Scientist: The target is a D,D-heptose 1,7-bisphosphate phosphatase from an unclassified Planctomycetota bacterium: MIDPRADGRLAHLPSHLKLALLDRDGTILDETGYLVDPKRVVLLPGAARAVARLNAAGVPVAVVTNQSAIARGMLDEAGLERIHSRLADELAHEEAHVDLWLFAPYHPDHCEPDPKEAERRKPGAGMLREALEHFGVAAGDAVTIGDSDRDLVAGERAGVASLLVLTGKGASELERAQARLGHDPACARDLAEAVELALAAGR

The starting binder is a nanobody: QVQLQESGGGLVQAGGSLRLSCAASGNISRNDLMGWYRQAPGKEREFVAGIVRDFTYYADSVKGRFTISRDNAKNTVYLQMNSLKPEDTAVYYCAAFLSLSDTDYWGQGTQVTVSS

This is the structural model for those sequences.
């Protein structure tokens, strides 16, 4: 693979990746609307192997996910914990693991105003900053990967390089992401390709 | 911009049935969640049922009695309410949760009263 940074389109990727911040829905999991039932956990093709690839490279993996279903009364935190336990089990079947699970249960239209929770919810950068602090990783050494413009904007706000995956909502999000960012977003077909680009950077 | 208009509320005896409709105007995608909430006097508004694509969601208190459906051609969502109980008495609100804009829209509500 040609070093992605040499093409200029991906020049912002870290030269020595030290943390991967992954969206859940449409990136690791098949996009199903609002996941509320652990039995409906379905990995996207190649997602577990992509996470395993990061694990094998010694790169910590954090999941950072907006969970508006909680604010909307469709799911509680115990239910989310059961979903993430099932997801961890599914990943473990392919010898993959996630090192940190972060979620944002807040939605401004369903909750009392809370500036800290509003910053936590993507496109706010709060979860990304929490993960960086947890692992002791500089923003320039991390990558965030997701299927929505909110993931890319959160990355920009945290100073973290971002990649849009075209799974889930990603293909339909491209035009809106370009408008919100003011430039073309860096893209990958899926999580597997995004991980290979991020690991190849600087080689 | 989205506007939502509920209809079909009214007074019904316990054990009866009622069908609520929510006509939506504006751009709503099959990937957007549409749903029903209800608020009884003195209580917080609670989730009742939702639909996105082919997936449906129900609060435990209504499972087996209520059915949500959508007619995409008419841009309308329905709530079929069977085996109604006095506890189902509430103002029922239609909601649309737009995925791309992360914006929620609400109807004005329609009263359902279930007499014992």
């Amino acid at each position: 693979m040609i070093d992605p940074r040499a093409d200029g389109r991906l020049a912002h990727l870290p030269s020595h990746l030290k943390l991967a911040l992954l969206d859940r829905d449409g990136t690791i999991l098949d996009e199903t609307g609002y996941l509320v039932d652990p039995k409906r956990v379905v990995l996207l093709p190649g997602a577990a192997r992509a996470v395993a690839r990061l694990n094998a490279a010694g790169v910590p993996v954090a999941v950072v996910t907006n969970q508006s279903a909680i604010a909307r009364g469709m799911l509680d935190e115990a239910g989310l914990e059961r979903i993430h336990s099932r997801l961890a089990d599914e990943l473990a079947h392919e010898e993959a693991h996630v090192d940190l699970w972060l979620f944002a249960p807040y939605h401004p239209d369903h909750c009392e105003p809370d500036p800290k929770e509003a910053e936590r919810r993507k496109p706010g950068a709060g979860m990304l900053r929490e993960a960086l602090e947890h692992f002791g990783v500089a923003a320039g050494d991390a990558v965030t990967i997701g299927d929505s413009d909110r993931d890319l904007v959160a990355g920009e706000r945290a100073g973290v390089a971002s990649l849009l995956v075209l799974t889930g909502k990603g293909a339909s999000e491209l035009e809106r992401a370009q408008a919100r960012l003011g430039h073309d977003p860096a893209c990958a077909r899926d999580l597997a390709e995004a991980v290979e680009l991020a690991l190849a950077a600087g080689r | 911009q989205v506007q939502l208009q509920e209809s079909g509320g009214g007074l019904v005896q316990a054990g009866g049935s009622l069908r609520l409709s929510c006509a939506a105007s504006g751009n709503i995608s099959r990937n957007d969640l549409m749903g029903w909430y209800r608020q009884a006097p003195g209580k917080e508004r609670e989730f009742v049922a939702g639909i996105v694509r082919d997936f449906t969601y129900y609060a435990d208190s209504v499972k087996g009695r209520f059915t949500i459906s959508r007619d995409n051609a008419k841009n309308t969502v329905y709530l079929q309410m069977n085996s109604l109980k006095p506890e189902d008495t509430a103002v029922y609100y239609c909601a649309a949760f737009l995925s791309l804009s992360d914006t929620d829209y609400w109807g004005q509500g329609t009263q359902v009263t279930v007499s014992s």

Where do they meet?

Colleague: Mostly on target loops, around E31 to R40, M74 and H107 to R121, plus the helical R72. Numbering runs sequentially along each chain, without an antibody scheme. Every structure and outcome here is a computed prediction, not a measurement.

Scientist: Does L33→F + Y57→D strengthen the binder's hold?

Colleague: No, predicted binding is far weaker, with no reliable pose. Originally, L33 in CDR1 and Y57 in CDR2 both pack against target Y34 and M74. A bulkier ring or a charge may suit that hydrophobic patch poorly.

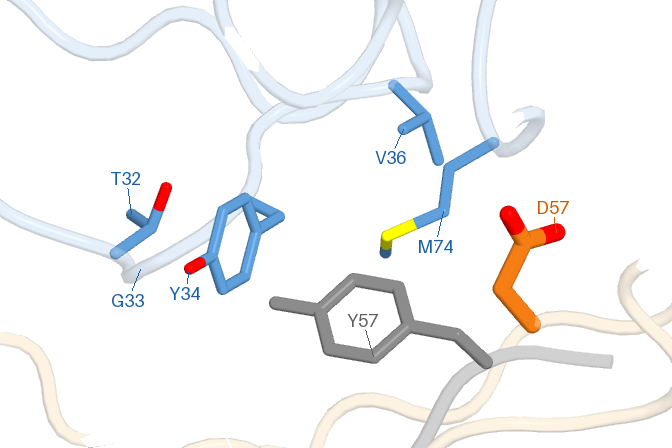
Y57→D near target Y34, V36 and M74, with the old side chain gray, the new one orange and target residues blue. The close-ups each come from a single predicted structure, whose polar contacts are dashed; the text follows the consensus of the predictions, so the two can differ.

Scientist: Does F55→Y + F97→L strengthen or weaken the complex?

Colleague: It weakens it in the prediction. Tyrosine keeps CDR2 position 55 against target T32 and R40. In CDR3, F97 touches both target R72 and H110, whereas leucine reaches only R72, and the binder's framework Y37 picks up H110.

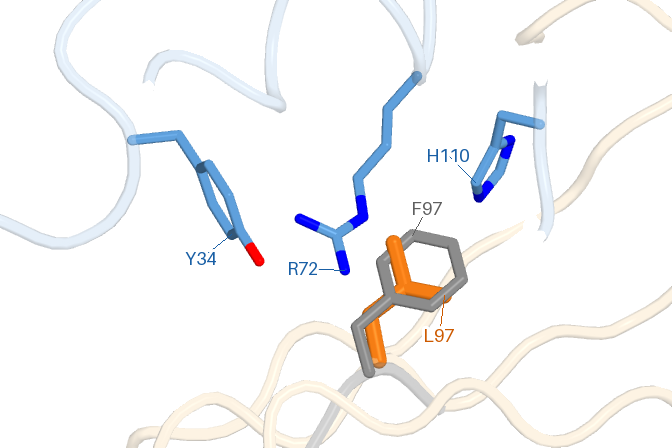
F97→L with target Y34, R72 and H110.

Scientist: Does the F97→L + T103→N mutant bind more tightly than the best design so far?

Colleague: No, it is expected to bind much more weakly, and its placement is uncertain. The binder's T103 only grazes target D109, so the old contacts don't explain why this pairing fares so badly.

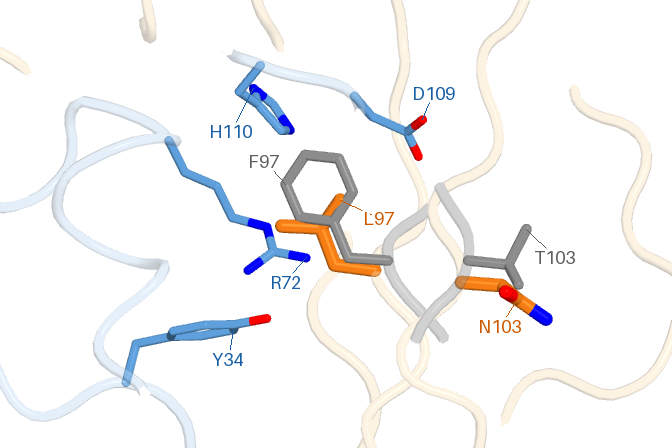
F97→L + T103→N with target R72, D109 and H110.

Scientist: Does V52→R + S99→D improve the grip?

Colleague: No, predicted binding stays roughly where it was. Both original residues hardly reach the target. Arginine in CDR2 now forms a salt bridge with target E31, and aspartate in CDR3 forms one with K169, while binder R53 stops packing on T32. The cost of stripping water from those charges may cancel the gain.

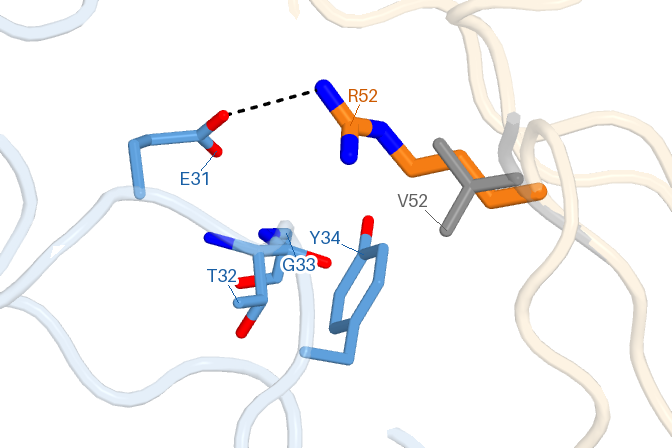
V52→R with target E31, T32, G33 and Y34.

Scientist: Is the complex stronger or weaker with F97→Q + L100→P?

Colleague: Weaker, as modelled. Glutamine hydrogen-bonds to target Y34 and R72 but gives up H110. Proline at CDR3 position 100 trades a backbone hydrogen bond to target R176 for packing, and binder D102 loses its bond to H107.

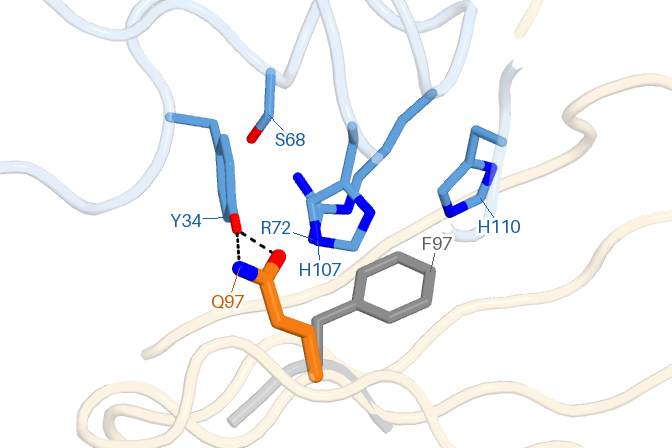
F97→Q with target Y34, R72 and H110.

Scientist: Does the F97→M + D102→Y mutant bind more tightly?

Colleague: No, computed binding is far weaker. Methionine also misses target H110. In CDR3, D102 has a salt bridge to target R121 and a hydrogen bond to H107, and tyrosine abandons both for R150. That lost charge pairing plausibly adds to the damage.

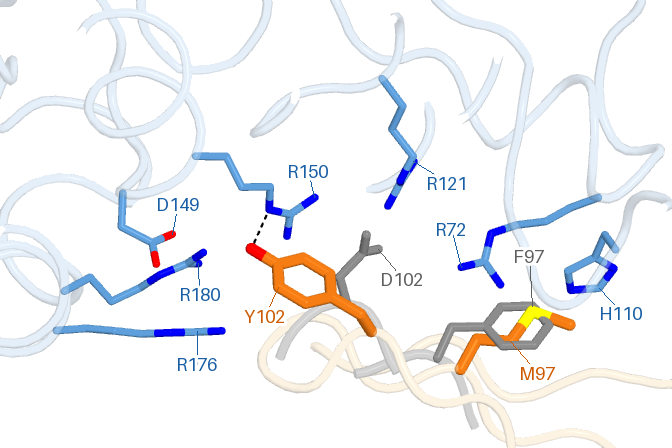
D102→Y + F97→M with target R72, H110, R121 and R150.

Scientist: Does F55→S + S99→A strengthen the hold?

Colleague: No, predicted binding gets weaker. Serine replaces the ring's packing on target T32 and R40 with a hydrogen bond to R40, perhaps a poor exchange for nonpolar surface. Alanine loses only faint contacts with target R150 and K169.

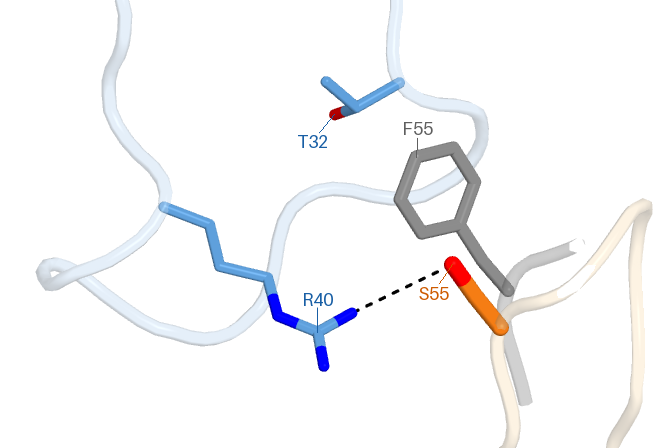
F55→S with target T32 and R40.

Scientist: Does Y57→E + D104→Y strengthen or weaken the complex?

Colleague: It greatly weakens the modelled complex, leaving no trustworthy pose. Position 57 again puts a charge where tyrosine lay against target V36 and M74. CDR3 also loses D104, which pairs with target R72 and hydrogen-bonds to H110. Either change could be responsible.

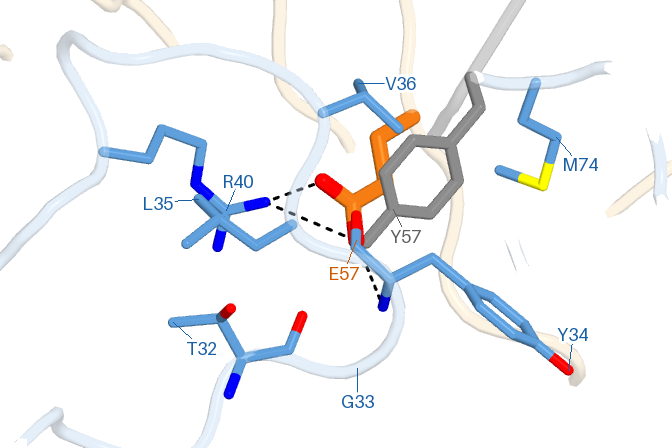
Y57→E with target Y34, V36 and M74.

Scientist: Does F97→D + S99→Y bind more tightly than the best design so far?

Colleague: No, binding is expected to be weaker. Aspartate gains a salt bridge to target R72, and tyrosine packs on E31 and K169. But position 97 again lets go of target H110, and binder Y37 loses its hydrogen bond to the R72 backbone.

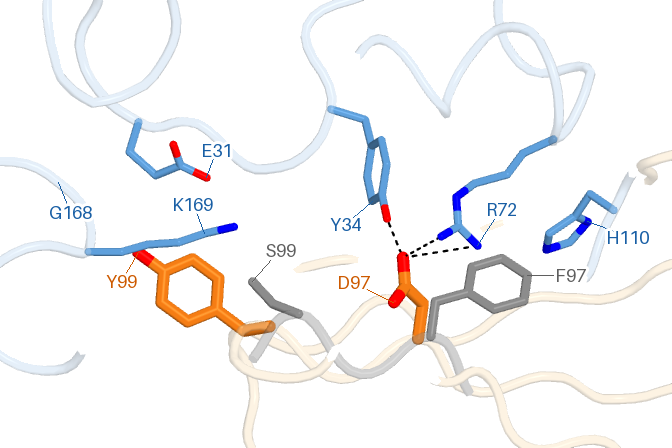
F97→D + S99→Y with target E31, R72, H110 and K169.

Scientist: Does L33→Y + R53→Q improve the hold?

Colleague: No, predicted binding drops sharply, and no dependable pose emerges. This change removes R53 from CDR2, where it hydrogen-bonds to the backbone of target E31. Both mutants with a ring at 33 lack a pose, which suggests crowding against target Y34 and M74, though neither isolates it.

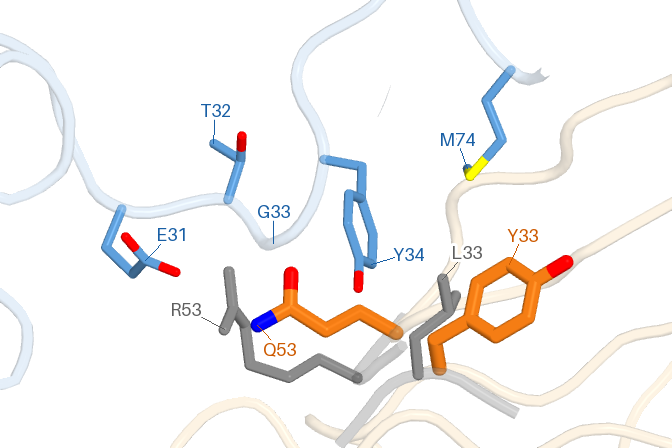
L33→Y + R53→Q with target E31, T32, Y34 and M74.

Scientist: Is the complex stronger or weaker with F97→Y + D104→W?

Colleague: Weaker, by prediction. Tyrosine hydrogen-bonds to target R72 but leaves H110. Tryptophan packs against target R72, D109 and H110, yet cannot replace aspartate's salt bridge to R72. Binder D102 loses its bridge to R121 too, so extra packing apparently doesn't compensate.

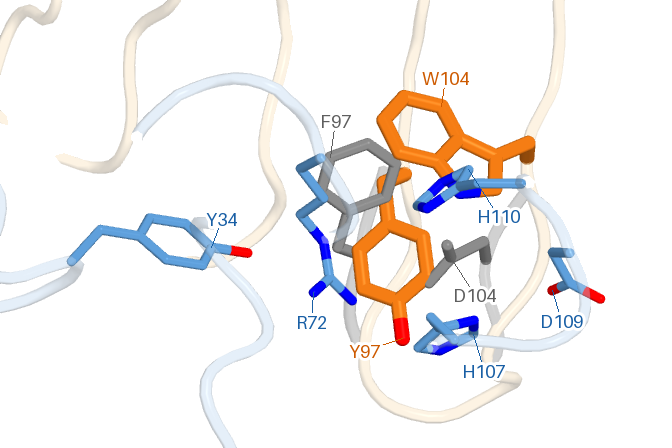
D104→W + F97→Y with target R72, D109 and H110.

Scientist: Does the F97→T + D102→H mutant bind more tightly?

Colleague: No, modelled binding is weaker. Threonine bonds to target R72 without reaching H110. Histidine, like tyrosine at 102, leaves target H107 and R121 for R150. None of these mutants has improved on anything, so the starting design remains the best.

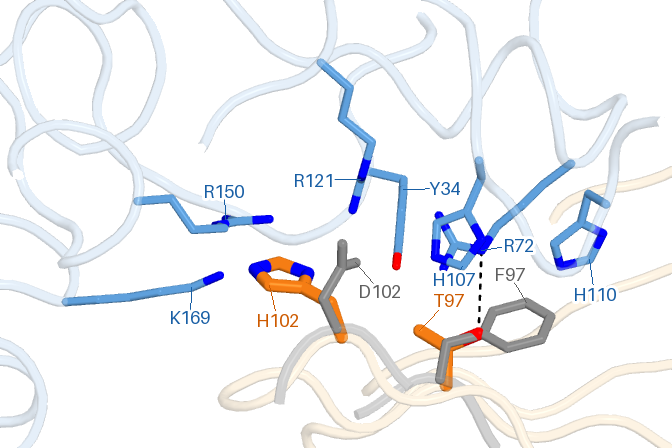
D102→H + F97→T with target R72, H107, R121 and R150.

Scientist: Does Y57→L + S99→A strengthen the hold?

Colleague: Yes, it strengthens predicted binding, and both changes carry forward. Leucine keeps the packing on target V36 while giving up M74 and Y34, including a backbone hydrogen bond. Binder F97 now reaches M74, and alanine just brushes R150. S99→A also appeared in a weaker mutant, so leucine may be what helps, staying hydrophobic where the acids did not.

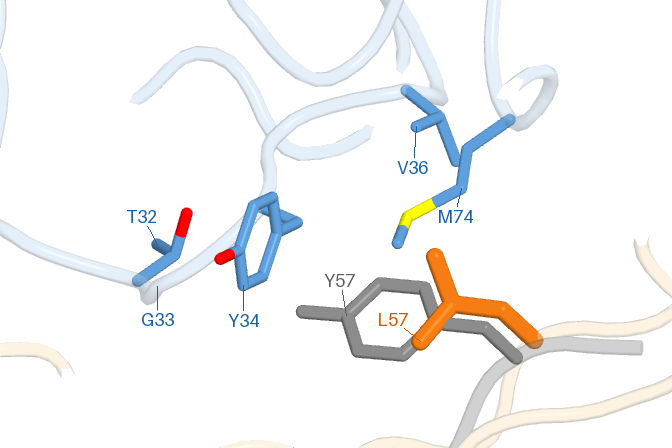
Y57→L with target Y34, V36 and M74.

Scientist: On that background, does N31→I + L100→V strengthen or weaken the complex?

Colleague: It strengthens the computed complex, making this the best design so far. Position 100 moves from target R176 to K169, and binder D32 and V52 gain packing on target Y34. Position 31 in CDR1 has no lasting contact before or after, so any effect is probably indirect.

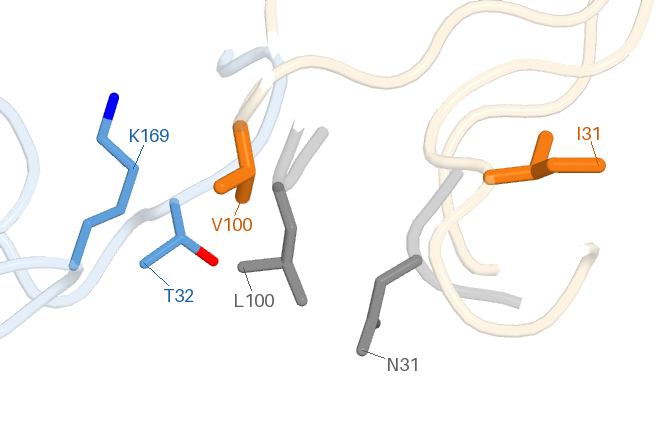
L100→V + N31→I with target T32 and K169, the old binder laid onto the new pose.

Scientist: Does A99→S + V100→L bind more tightly than the best design so far?

Colleague: No, predicted binding is weaker, so A99 and V100 stay. Alanine by now nestles against target G33 and Y34, and valine against K169. Restoring serine and leucine shifts the pose and leaves both with only glancing contacts. The compact, nonpolar pair seems to fit more closely.

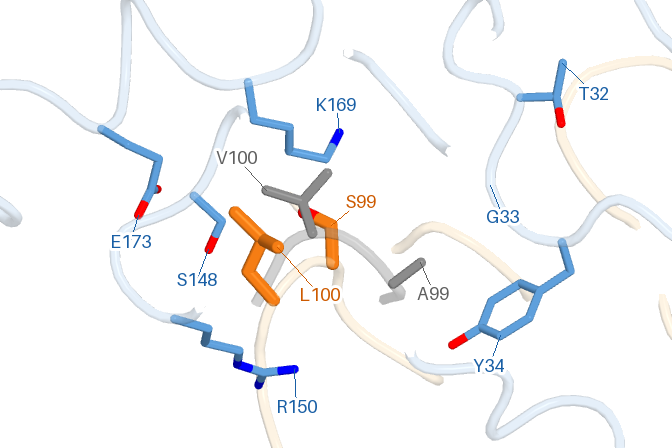
V100→L + A99→S with target G33, Y34, R150, K169 and E173.

Scientist: Does L33→M + F55→L improve the grip?

Colleague: Yes, predicted binding strengthens, and both changes are kept. Methionine preserves the packing on target Y34 and M74, perhaps adapting where rigid rings could not. F55 now lies against target V36 and D37, and leucine retains only D37. Binder D102 also loses packing on H107, so the contacts don't account for the gain.

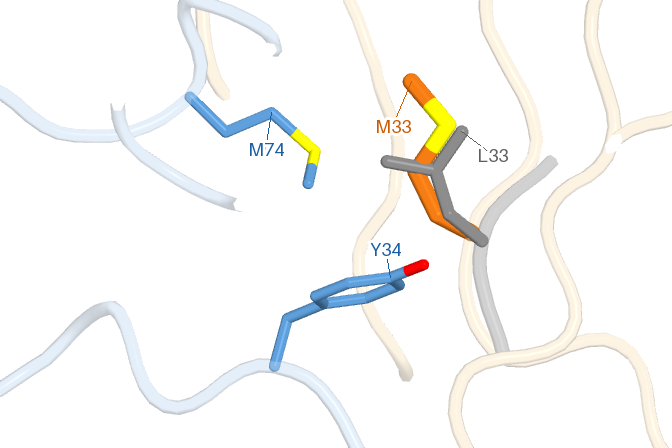
L33→M with target Y34 and M74.

Scientist: Which design is best overall?

Colleague: That one, carrying N31→I + L33→M + F55→L + Y57→L + S99→A + L100→V. It has a confidently modelled interface and is predicted to bind far better than the start: QVQLQESGGGLVQAGGSLRLSCAASGNISRIDMMGWYRQAPGKEREFVAGIVRDLTLYADSVKGRFTISRDNAKNTVYLQMNSLKPEDTAVYYCAAFLAVSDTDYWGQGTQVTVSS

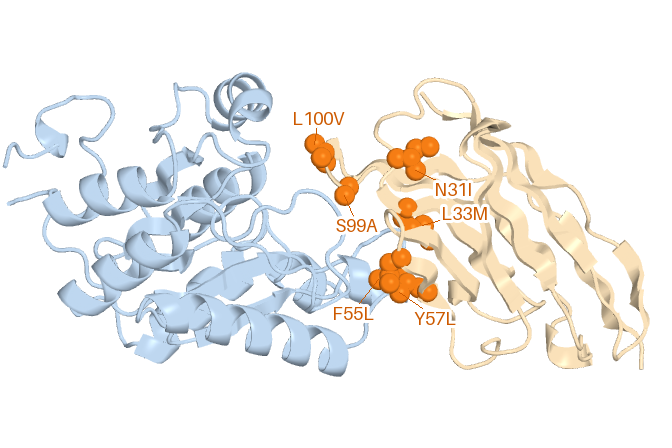
The final complex, with the target pale blue, the binder pale orange and side chains that differ from the start as orange spheres.

Scientist: What does this target want from a binder?

Colleague: The changes came in pairs, so individual preferences are inferences. The predictions favor a hydrophobic face over target Y34, V36 and M74, with binder M33, L57 and framework F47. They favor phenylalanine at 97, spanning target Y34, R72 and H110, since every mutant replacing it fares worse.

They also favor aspartates at binder 102 and 104, which pair with target R72, with D102 reaching R121 as well. Framework Y37 and W106 support that region. At the edge, binder R53 and D54 pair with target E31 and R40, and L55 rests on D37. Compact, nonpolar A99 and V100 sit against target T32 to Y34 and K169.

The predictions argue against rings at binder 33, acids at 57, serine at 55, and trading either of those CDR3 aspartates for an aromatic residue. An added salt bridge is no guarantee of improvement here.